Student: The target is a LysR family transcriptional regulator from Bordetella hinzii: MNRNLSLRHFRAFVAVAKTGSFTVAAKDLFLTQSALTATIQQFEEEIGFKLFDRSTRRVNLTAEAERFEAQAEHILRQFGLAPLLRTDQMA

The starting nanobody, numbered sequentially along its chain, is: QVQLQESGGGLVQAGGSLRLSCAASGSTSSIAVTGWYRQAPGKEREQVAGILSDGSTTYADSVKGRFTISRDNDTVYLQMNSLKPEDTAVYYCAAFALDRERPDTVYLYWGQGTQVTVSS

Here is the predicted structure of the unmutated complex.
Amino acid sequence: MNRNLSLRHFRAFVAVAKTGSFTVAAKDLFLTQSALTATIQQFEEEIGFKLFDRSTRRVNLTAEAERFEAQAEHILRQFGLAPLLRTDQMA
Amino acid sequence: QVQLQESGGGLVQAGGSLRLSCAASGSTSSIAVTGWYRQAPGKEREQVAGILSDGSTTYADSVKGRFTISRDNDTVYLQMNSLKPEDTAVYYCAAFALDRERPDTVYLYWGQGTQVTVSS
């Protein structure tokens, strides 16, 4: 049984996907940018595909990540969590 | 916990069909998402299809209209029609499972993989 995943991995992914910015997502999650990057890298290692293309300065979802976003949101909702960035979130 | 067992792979001519099965056993009521993934030699792993516990489905653009994911009880299927040589890969079943007694934890389980080879 692998215990390297938690809801924070899914929250981190969704936050970056919604904001398009590691800096903004890190602030929203009360993390350093390096901690957020490490969390995303660990998530990518566990699921076996990349979530973001970092070959440019712009943060882009990979095609795999675009399809995965709905699954990640579904998982978060199963624990009674609203989408984390719906309203009232400070950037 | 959850164990996943794939079956149904094999060698098939282009234009043919295969049906993959992913049988889940153990604490299967905790599964929130099941997906089929594939990895060809020298390429990154990609998700080709997913099915959520509410029944909704997702597909990669490269397989839409040709592949169908479905679920019957604890078995998830991938019907693959109109197969092409570029569909050649090892196909993996994976499941994300929840533990409501430990709400911060999400488990990821992988099957062993089944080879699909499409010859021209």
């Amino acid at each position: 049984m692998n215990r390297n995943l938690s809801l924070r991995h899914f929250r981190a992914f969704v936050a970056v996907a919604k904001t398009g910015s590691f800096t903004v997502a890190a602030k929203d999650l009360f993390l350093t940018q390096s901690a957020l990057t490490a969390t995303i890298q660990q998530f990518e290692e566990e699921i076996g595909f990349k979530l973001f293309d970092r070959s440019t300065r712009r943060v882009n979802l990979t095609a795999e990540a675009e399809r995965f976003e709905a699954q990640a949101e579904h998982i978060l909702r199963q624990f009674g969590l609203a989408p984390l960035l719906r309203t009232d979130q400070m950037a | 916990q959850v164990q996943l067992q794939e079956s149904g792979g094999g060698l098939v001519q282009a234009g043919g069909s295969l049906r993959l099965s992913c049988a889940a056993s153990g604490s299967t009521s905790s599964i929130a998402v099941t997906g089929w993934y594939r990895q060809a030699p020298g390429k990154e792993r990609e998700q080709v299809a997913g099915i959520l516990s509410d029944g909704s489905t997702t597909y990669a653009d490269s397989v839409k209209g040709r592949f169908t994911i479905s679920r019957d009880n604890d078995t998830v299927y991938l019907q693959m029609n109109s197969l092409k040589p570029e569909d050649t890969a090892v196909y993996y079943c994976a499941a994300f499972a929840l533990d409501r007694e430990r709400p911060d934890t999400v488990y990821l389980y992988w099957g062993q993989g089944t080879q699909v080879t499409v010859s021209s």

Tutor: Every structure and every effect on binding here comes from computation, not experiment.

Student: The binder's Val33, in CDR1, rests against the target's Gln71 and Ile75. Would ordering Val33Arg give me a better binder than I have now?

Tutor: No, it is predicted to be far worse. No reliable bound arrangement emerges, perhaps because a long, charged side chain cannot fit against this helix. We keep a substitution only if it improves on the parent, our best design so far.

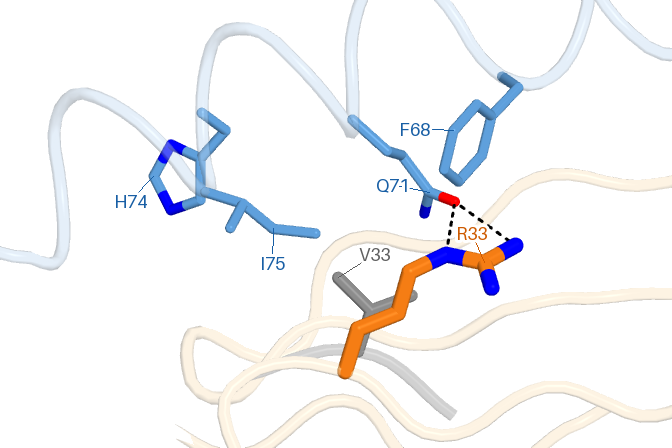
Val33Arg, with the old side chain gray, the new one orange, and target residues Phe68, Gln71, His74 and Ile75 blue. Throughout, dashed lines are the polar contacts of just the one model drawn; the text follows the consensus of the predictions, so the two can differ.

Student: In CDR3, Leu98 lies against the target's Gln78 and Phe79. Should I expect Leu98Pro to boost binding?

Tutor: No, expect little change. Proline touches the same pair, and binder Val106 gains contact with target Ile75. A compact nonpolar residue seems sufficient.

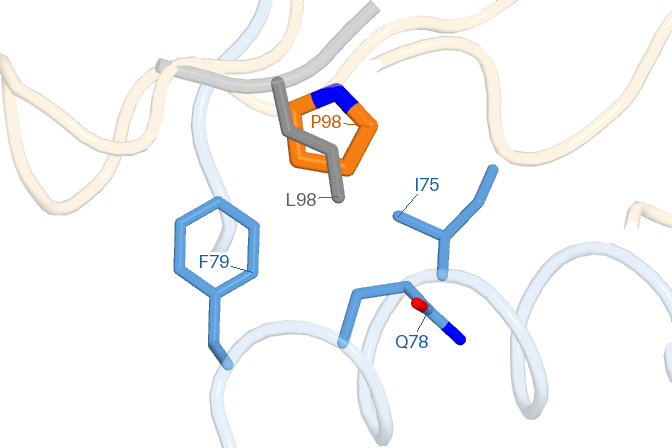
Leu98Pro beside target Ile75, Gln78 and Phe79.

Student: Tyr107 in CDR3 only grazes target Arg3. How would Tyr107Trp change engagement with the target?

Tutor: Predicted engagement stays about the same. Tryptophan leans on target Arg3 and Asn4, and binder Val106 reaches target Ile75, but extra ring surface against polar residues apparently adds little.

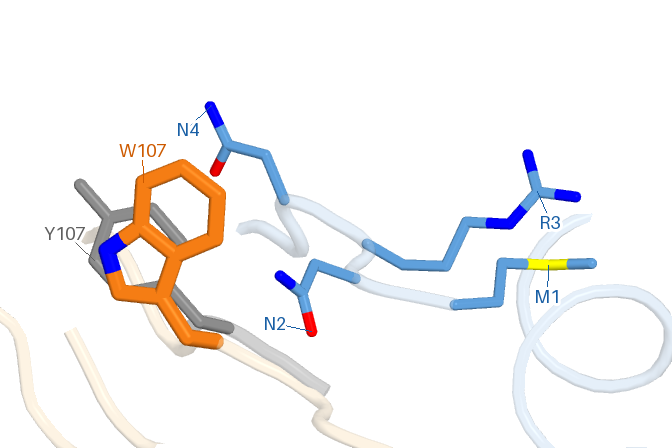
Tyr107Trp with target Met1, Asn2, Arg3 and Asn4.

Student: Asp54 in CDR2 sits against target His74. How's binding affected by Asp54Ser?

Tutor: It isn't, really, in the prediction. Serine hardly reaches the histidine, which suggests that the aspartate's contact is dispensable.

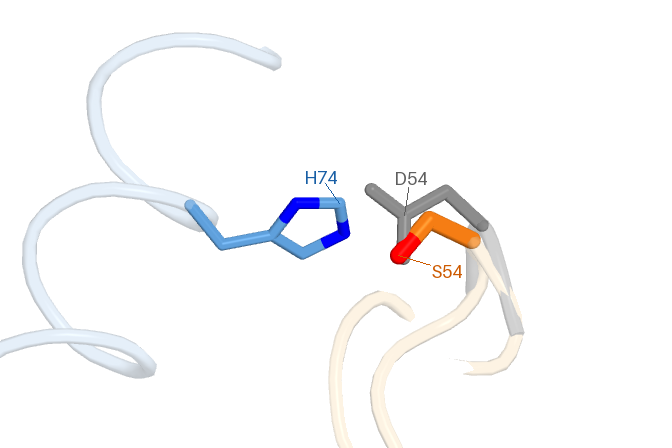
Asp54Ser next to target His74.

Student: Gly50 in CDR2 makes only glancing contact with target Gln71. How does Gly50Glu change affinity?

Tutor: It lowers the predicted affinity. Glutamate presses against Gln71, which loses its hydrogen bond to binder Thr58. The added bulk and charge probably intrude on an already occupied spot.

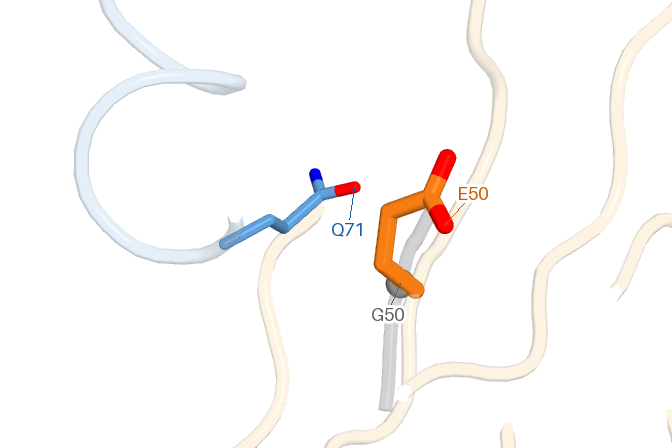
Gly50Glu beside target Gln71.

Student: Asp104 in CDR3 forms a backbone-to-backbone hydrogen bond with target Leu7. Would Asp104Thr give me a better binder?

Tutor: No, a much worse one is predicted, with no dependable placement on the target. Threonine has the same backbone groups, so its branching close to the main chain may disturb the loop shape that presents them.

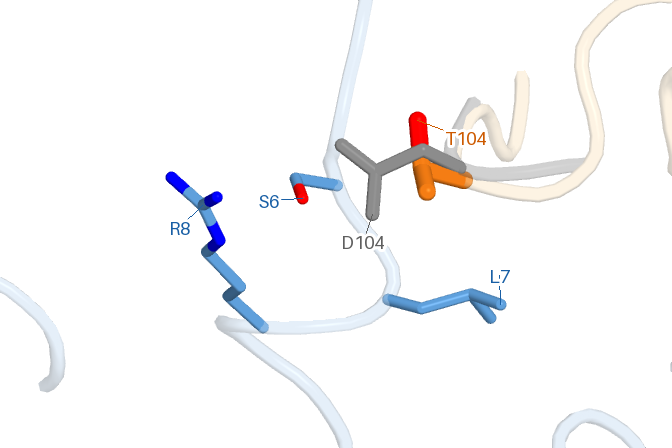
Asp104Thr with target Ser6, Leu7 and Arg8.

Student: Tyr59 in CDR2 just brushes target Arg67. Should I expect a boost from Tyr59Asn?

Tutor: No, expect about the same binding. Asparagine's contact is equally faint, so this side chain probably contributes little. Binder Val106 picks up target Ile75 without evident benefit.

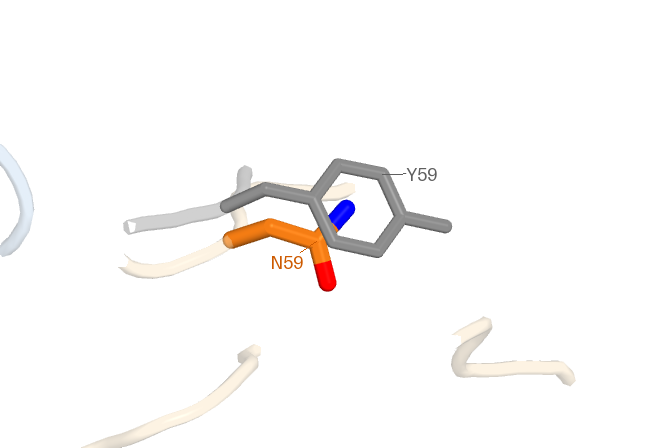
Tyr59Asn, with no target residue near enough to draw.

Student: Back at binder Val33, against target Gln71 and Ile75, how would Val33Ile change engagement?

Tutor: Modelled engagement is essentially unchanged. Isoleucine keeps both contacts, while target Ile75 trades binder Phe96 for binder Leu98 and Val106. The site seems able to absorb one extra carbon.

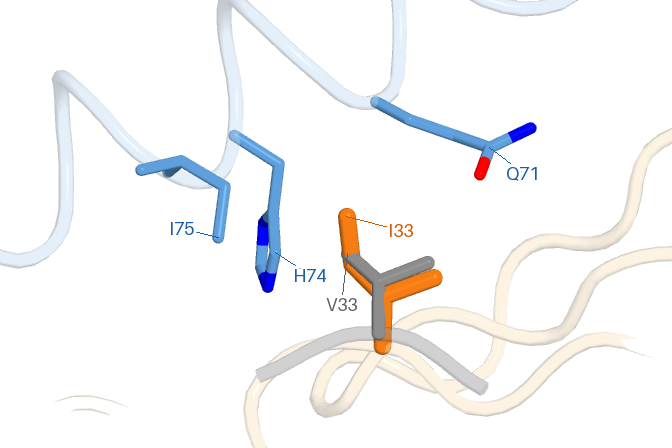
Val33Ile among target Gln71, His74 and Ile75.

Student: Tyr59Ala removes the binder ring that skims target Arg67. Is binding diminished in that variant?

Tutor: No, it is predicted to be undiminished. Alanine also scarcely meets the arginine, so the ring appears unnecessary for this interface.

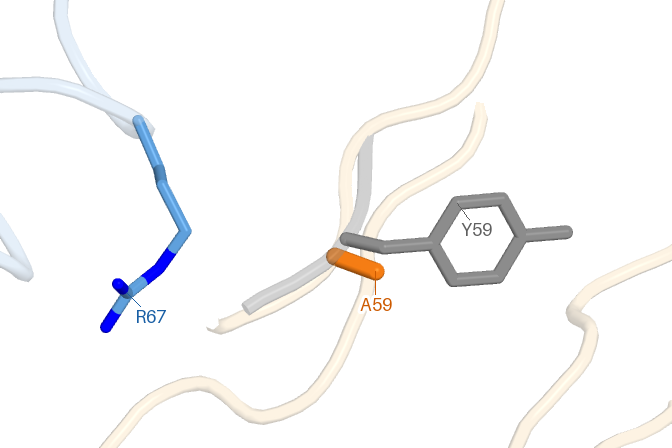
Tyr59Ala near target Arg67.

Student: How's binding affected by Val33Tyr, which puts a ring where the binder's valine meets target Gln71 and Ile75?

Tutor: Very negatively in the prediction, which yields no trustworthy complex. With isoleucine tolerated but neither arginine nor tyrosine, the site likely needs a modest aliphatic side chain.

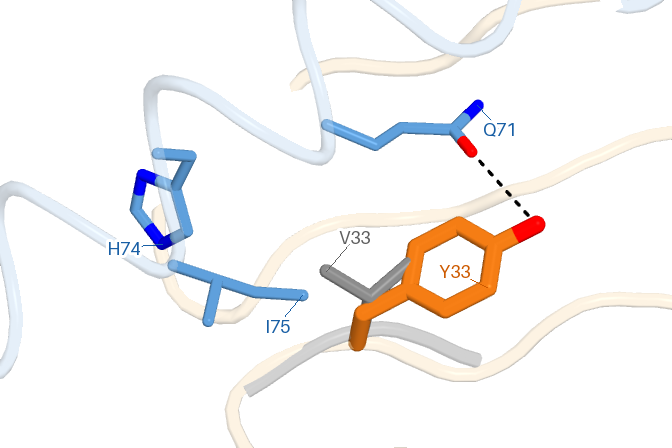
Val33Tyr with target Gln71, His74 and Ile75.

Student: Arg100 in CDR3 lightly touches target Gln78. How does Arg100Lys change affinity?

Tutor: Computed affinity hardly moves. Lysine keeps the charge and makes no persistent target contact, so there was probably little to lose.

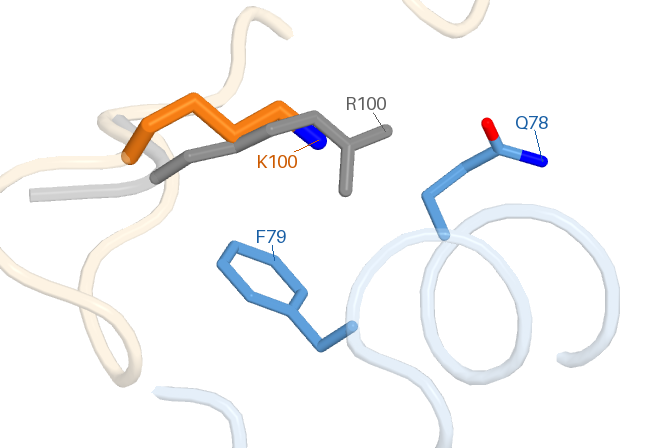
Arg100Lys near target Gln78 and Phe79.

Student: The parent still has Leu98 against target Gln78 and Phe79. Would ordering Leu98Phe get me a better binder?

Tutor: No, a worse one, by prediction. Phenylalanine touches the same residues, so the contacts alone don't explain it. Since leucine and proline both serve, the aromatic ring may be too bulky.

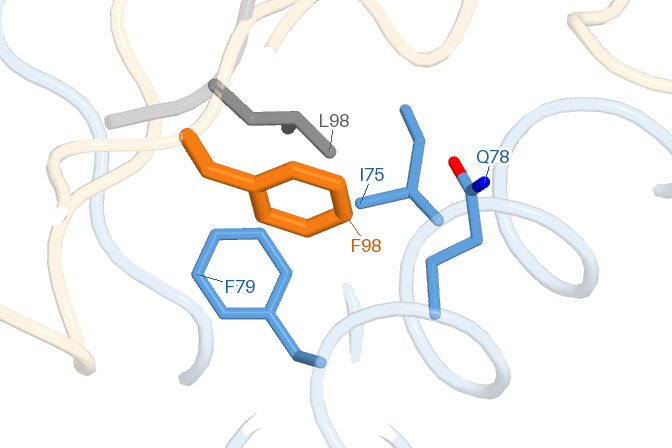
Leu98Phe beside target Ile75, Gln78 and Phe79.

Student: Thr58 in CDR2 hydrogen-bonds to target Gln71. Should I expect Thr58Ile to boost binding?

Tutor: Yes, a boost is predicted. Isoleucine gives up the hydrogen bond and nestles against target Arg67 and Gln71. Both have hydrocarbon stems beneath their polar tips, and covering these may be worth more than a bond that water could also supply. This variant becomes the parent.

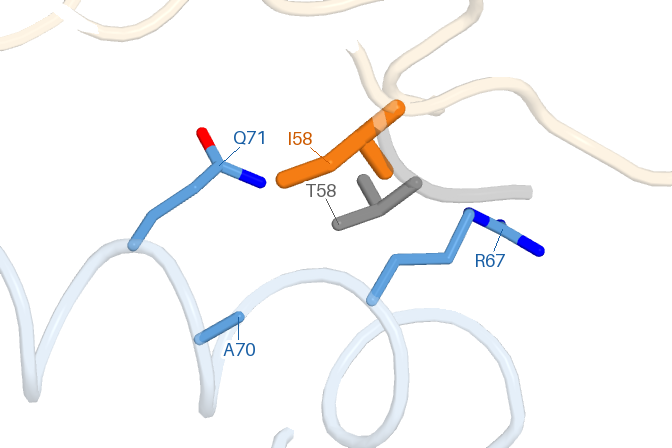
Thr58Ile with target Arg67, Ala70 and Gln71.

Student: In this parent, Tyr107 rests on target Asn4. How would Tyr107Asn change engagement?

Tutor: It strengthens the modelled engagement. The new asparagine hydrogen-bonds to target Asn4. Elsewhere, binder Ser53 gains a backbone hydrogen bond to target His74 and binder Val106 meets target Ile75, while binder Leu108 leaves target Ile47. A small polar partner seems to suit this target strand better than tyrosine or tryptophan. The parent now carries Thr58Ile+Tyr107Asn.

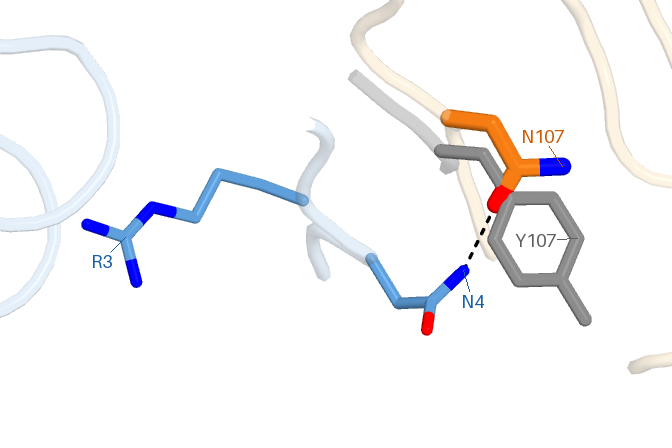
Tyr107Asn beside target Arg3 and Asn4.

Student: Phe96 in CDR3 sits among the target's Leu5, Phe10, Phe68 and Ile75. Is binding diminished in the Phe96Asn variant?

Tutor: Yes, predicted binding is greatly diminished, and no convincing bound structure remains. A small polar amide presumably cannot replace a ring filling that hydrophobic cluster.

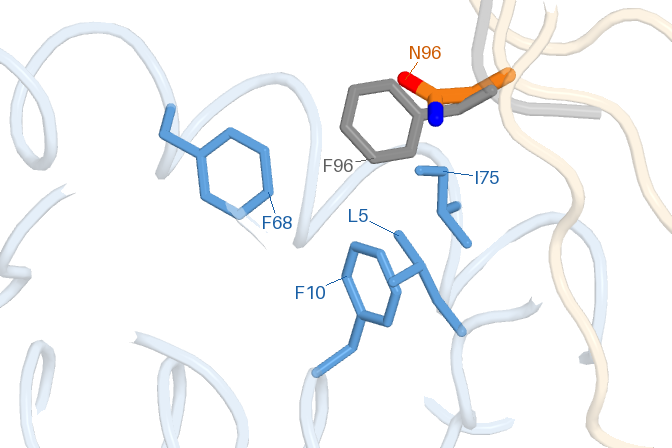
Phe96Asn among target Leu5, Phe10, Phe68 and Ile75.

Student: Binder Tyr59 still only grazes target Arg67. How's binding affected by Tyr59Ile?

Tutor: Hardly at all, as computed. Isoleucine makes the same marginal contact as asparagine and alanine, again suggesting a permissive position.

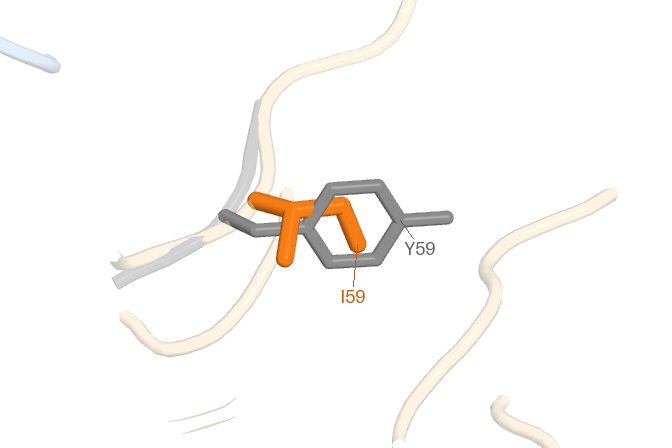
Tyr59Ile, with no target residue close enough to show.

Student: Asp99 in CDR3 has no consistent contact with the target. How does Asp99Glu change affinity?

Tutor: It sharply lowers the predicted affinity. Glutamate has no lasting contact either, but its neighbours change. Binder Asp104 loses its packing against target Leu7, and binder Asn107 its hydrogen bond to target Asn4. New contacts from binder Thr105 to target Asn4 and binder Leu108 to target Ile47 don't compensate. The aspartate may help hold the loop in shape.

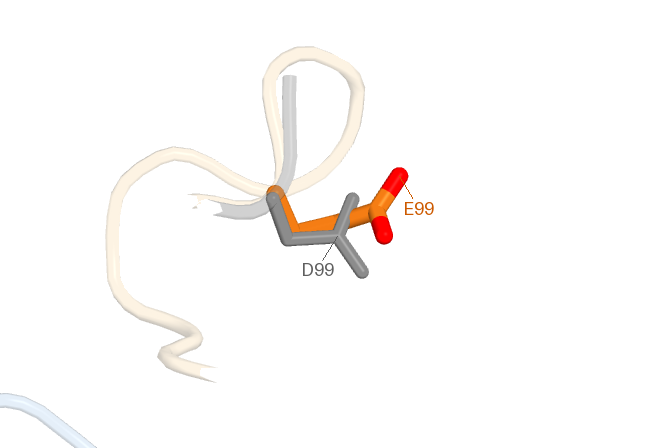
Asp99Glu, with no target residue within drawing range.

Student: In the current parent, Arg100 makes no stable target contact. Would Arg100Tyr give me a better binder?

Tutor: No, an equivalent one is predicted. Tyrosine finds no steady partner either, so the position seems peripheral. Binder Leu108 gains contact with target Leu5, while binder Ser53 loses its backbone bond to target His74.

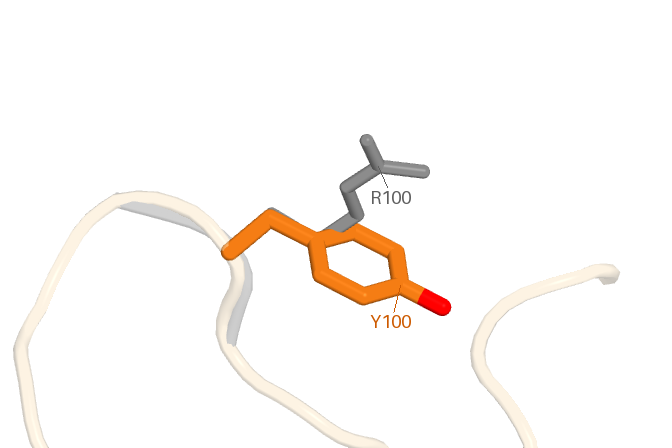
Arg100Tyr, with no target residue near enough to appear.

Student: Leu108 in CDR3 shares a backbone-to-backbone hydrogen bond with target Arg3. Should I expect Leu108Val to boost binding?

Tutor: No, expect a steep decline from this step. Valine keeps that bond and touches target Leu5, and binder Thr105 meets target Asn4. However, binder Phe96 loses target Leu5, and binder Ser53 loses its backbone bond to target His74. The shorter side chain may unsettle the packing around Phe96, though the contacts only partly explain so large a drop.

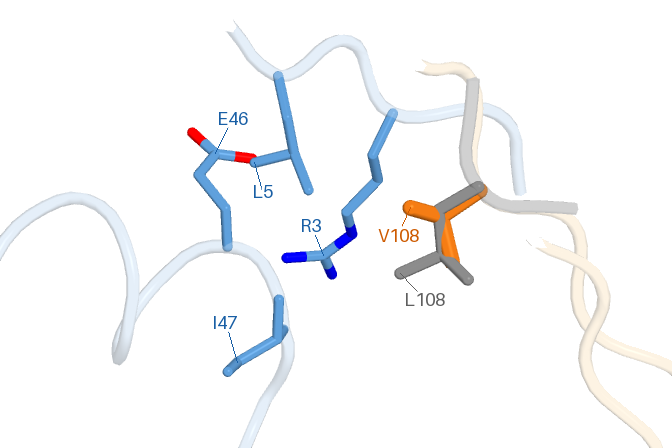
Leu108Val with target Arg3, Leu5, Glu46 and Ile47.

Student: Which design comes out best overall?

Tutor: Thr58Ile+Tyr107Asn, which is predicted to bind far better than the starting nanobody and has a confidently modelled interface: QVQLQESGGGLVQAGGSLRLSCAASGSTSSIAVTGWYRQAPGKEREQVAGILSDGSTIYADSVKGRFTISRDNDTVYLQMNSLKPEDTAVYYCAAFALDRERPDTVNLYWGQGTQVTVSS

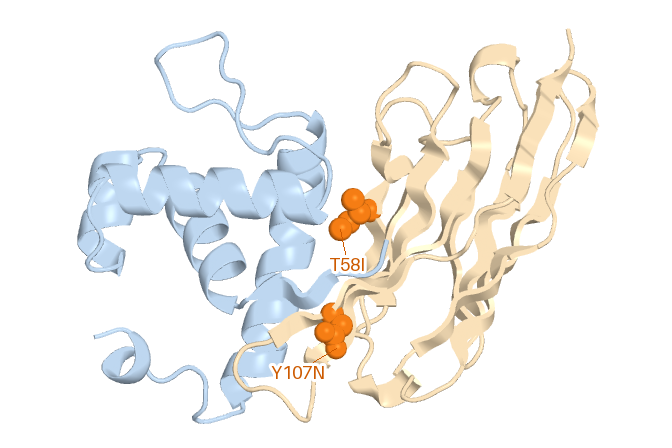
The final complex, with the target pale blue, the binder pale orange, and the binder's Ile58 and Asn107 side chains as orange spheres.

Student: So what does this target want from a binder?

Tutor: The predictions favor a closely fitted hydrophobic centre. Binder Phe96 supplies a ring to target Leu5, Phe10, Phe68 and Ile75, with binder Val106 alongside on target Phe10, Ile75 and Phe79. Against the target helix running from Arg67 to Phe79, they favor moderate aliphatic side chains on the binder: valine or isoleucine at 33, isoleucine at 58, and leucine or proline at 98. Binder Gln47 and Ser53 add hydrogen bonds to target Gln71 and His74, though no step tests those two or Val106.

Along the target's N-terminal strand, they favor backbone pairing, with binder Asp104, Val106 and Leu108 bonded to target Leu7, Leu5 and Arg3 respectively. A small polar side chain, asparagine at binder position 107, suits target Asn4.

On the binder, they argue against large residues at 33, phenylalanine at 98, glutamate at 50 and a small polar residue at 96. They also favor keeping Asp99, Asp104 and Leu108, where even modest substitutions are very costly, possibly through the shape of CDR3. Positions 54, 59 and 100 accept the substitutions tried, but offer no predicted gain.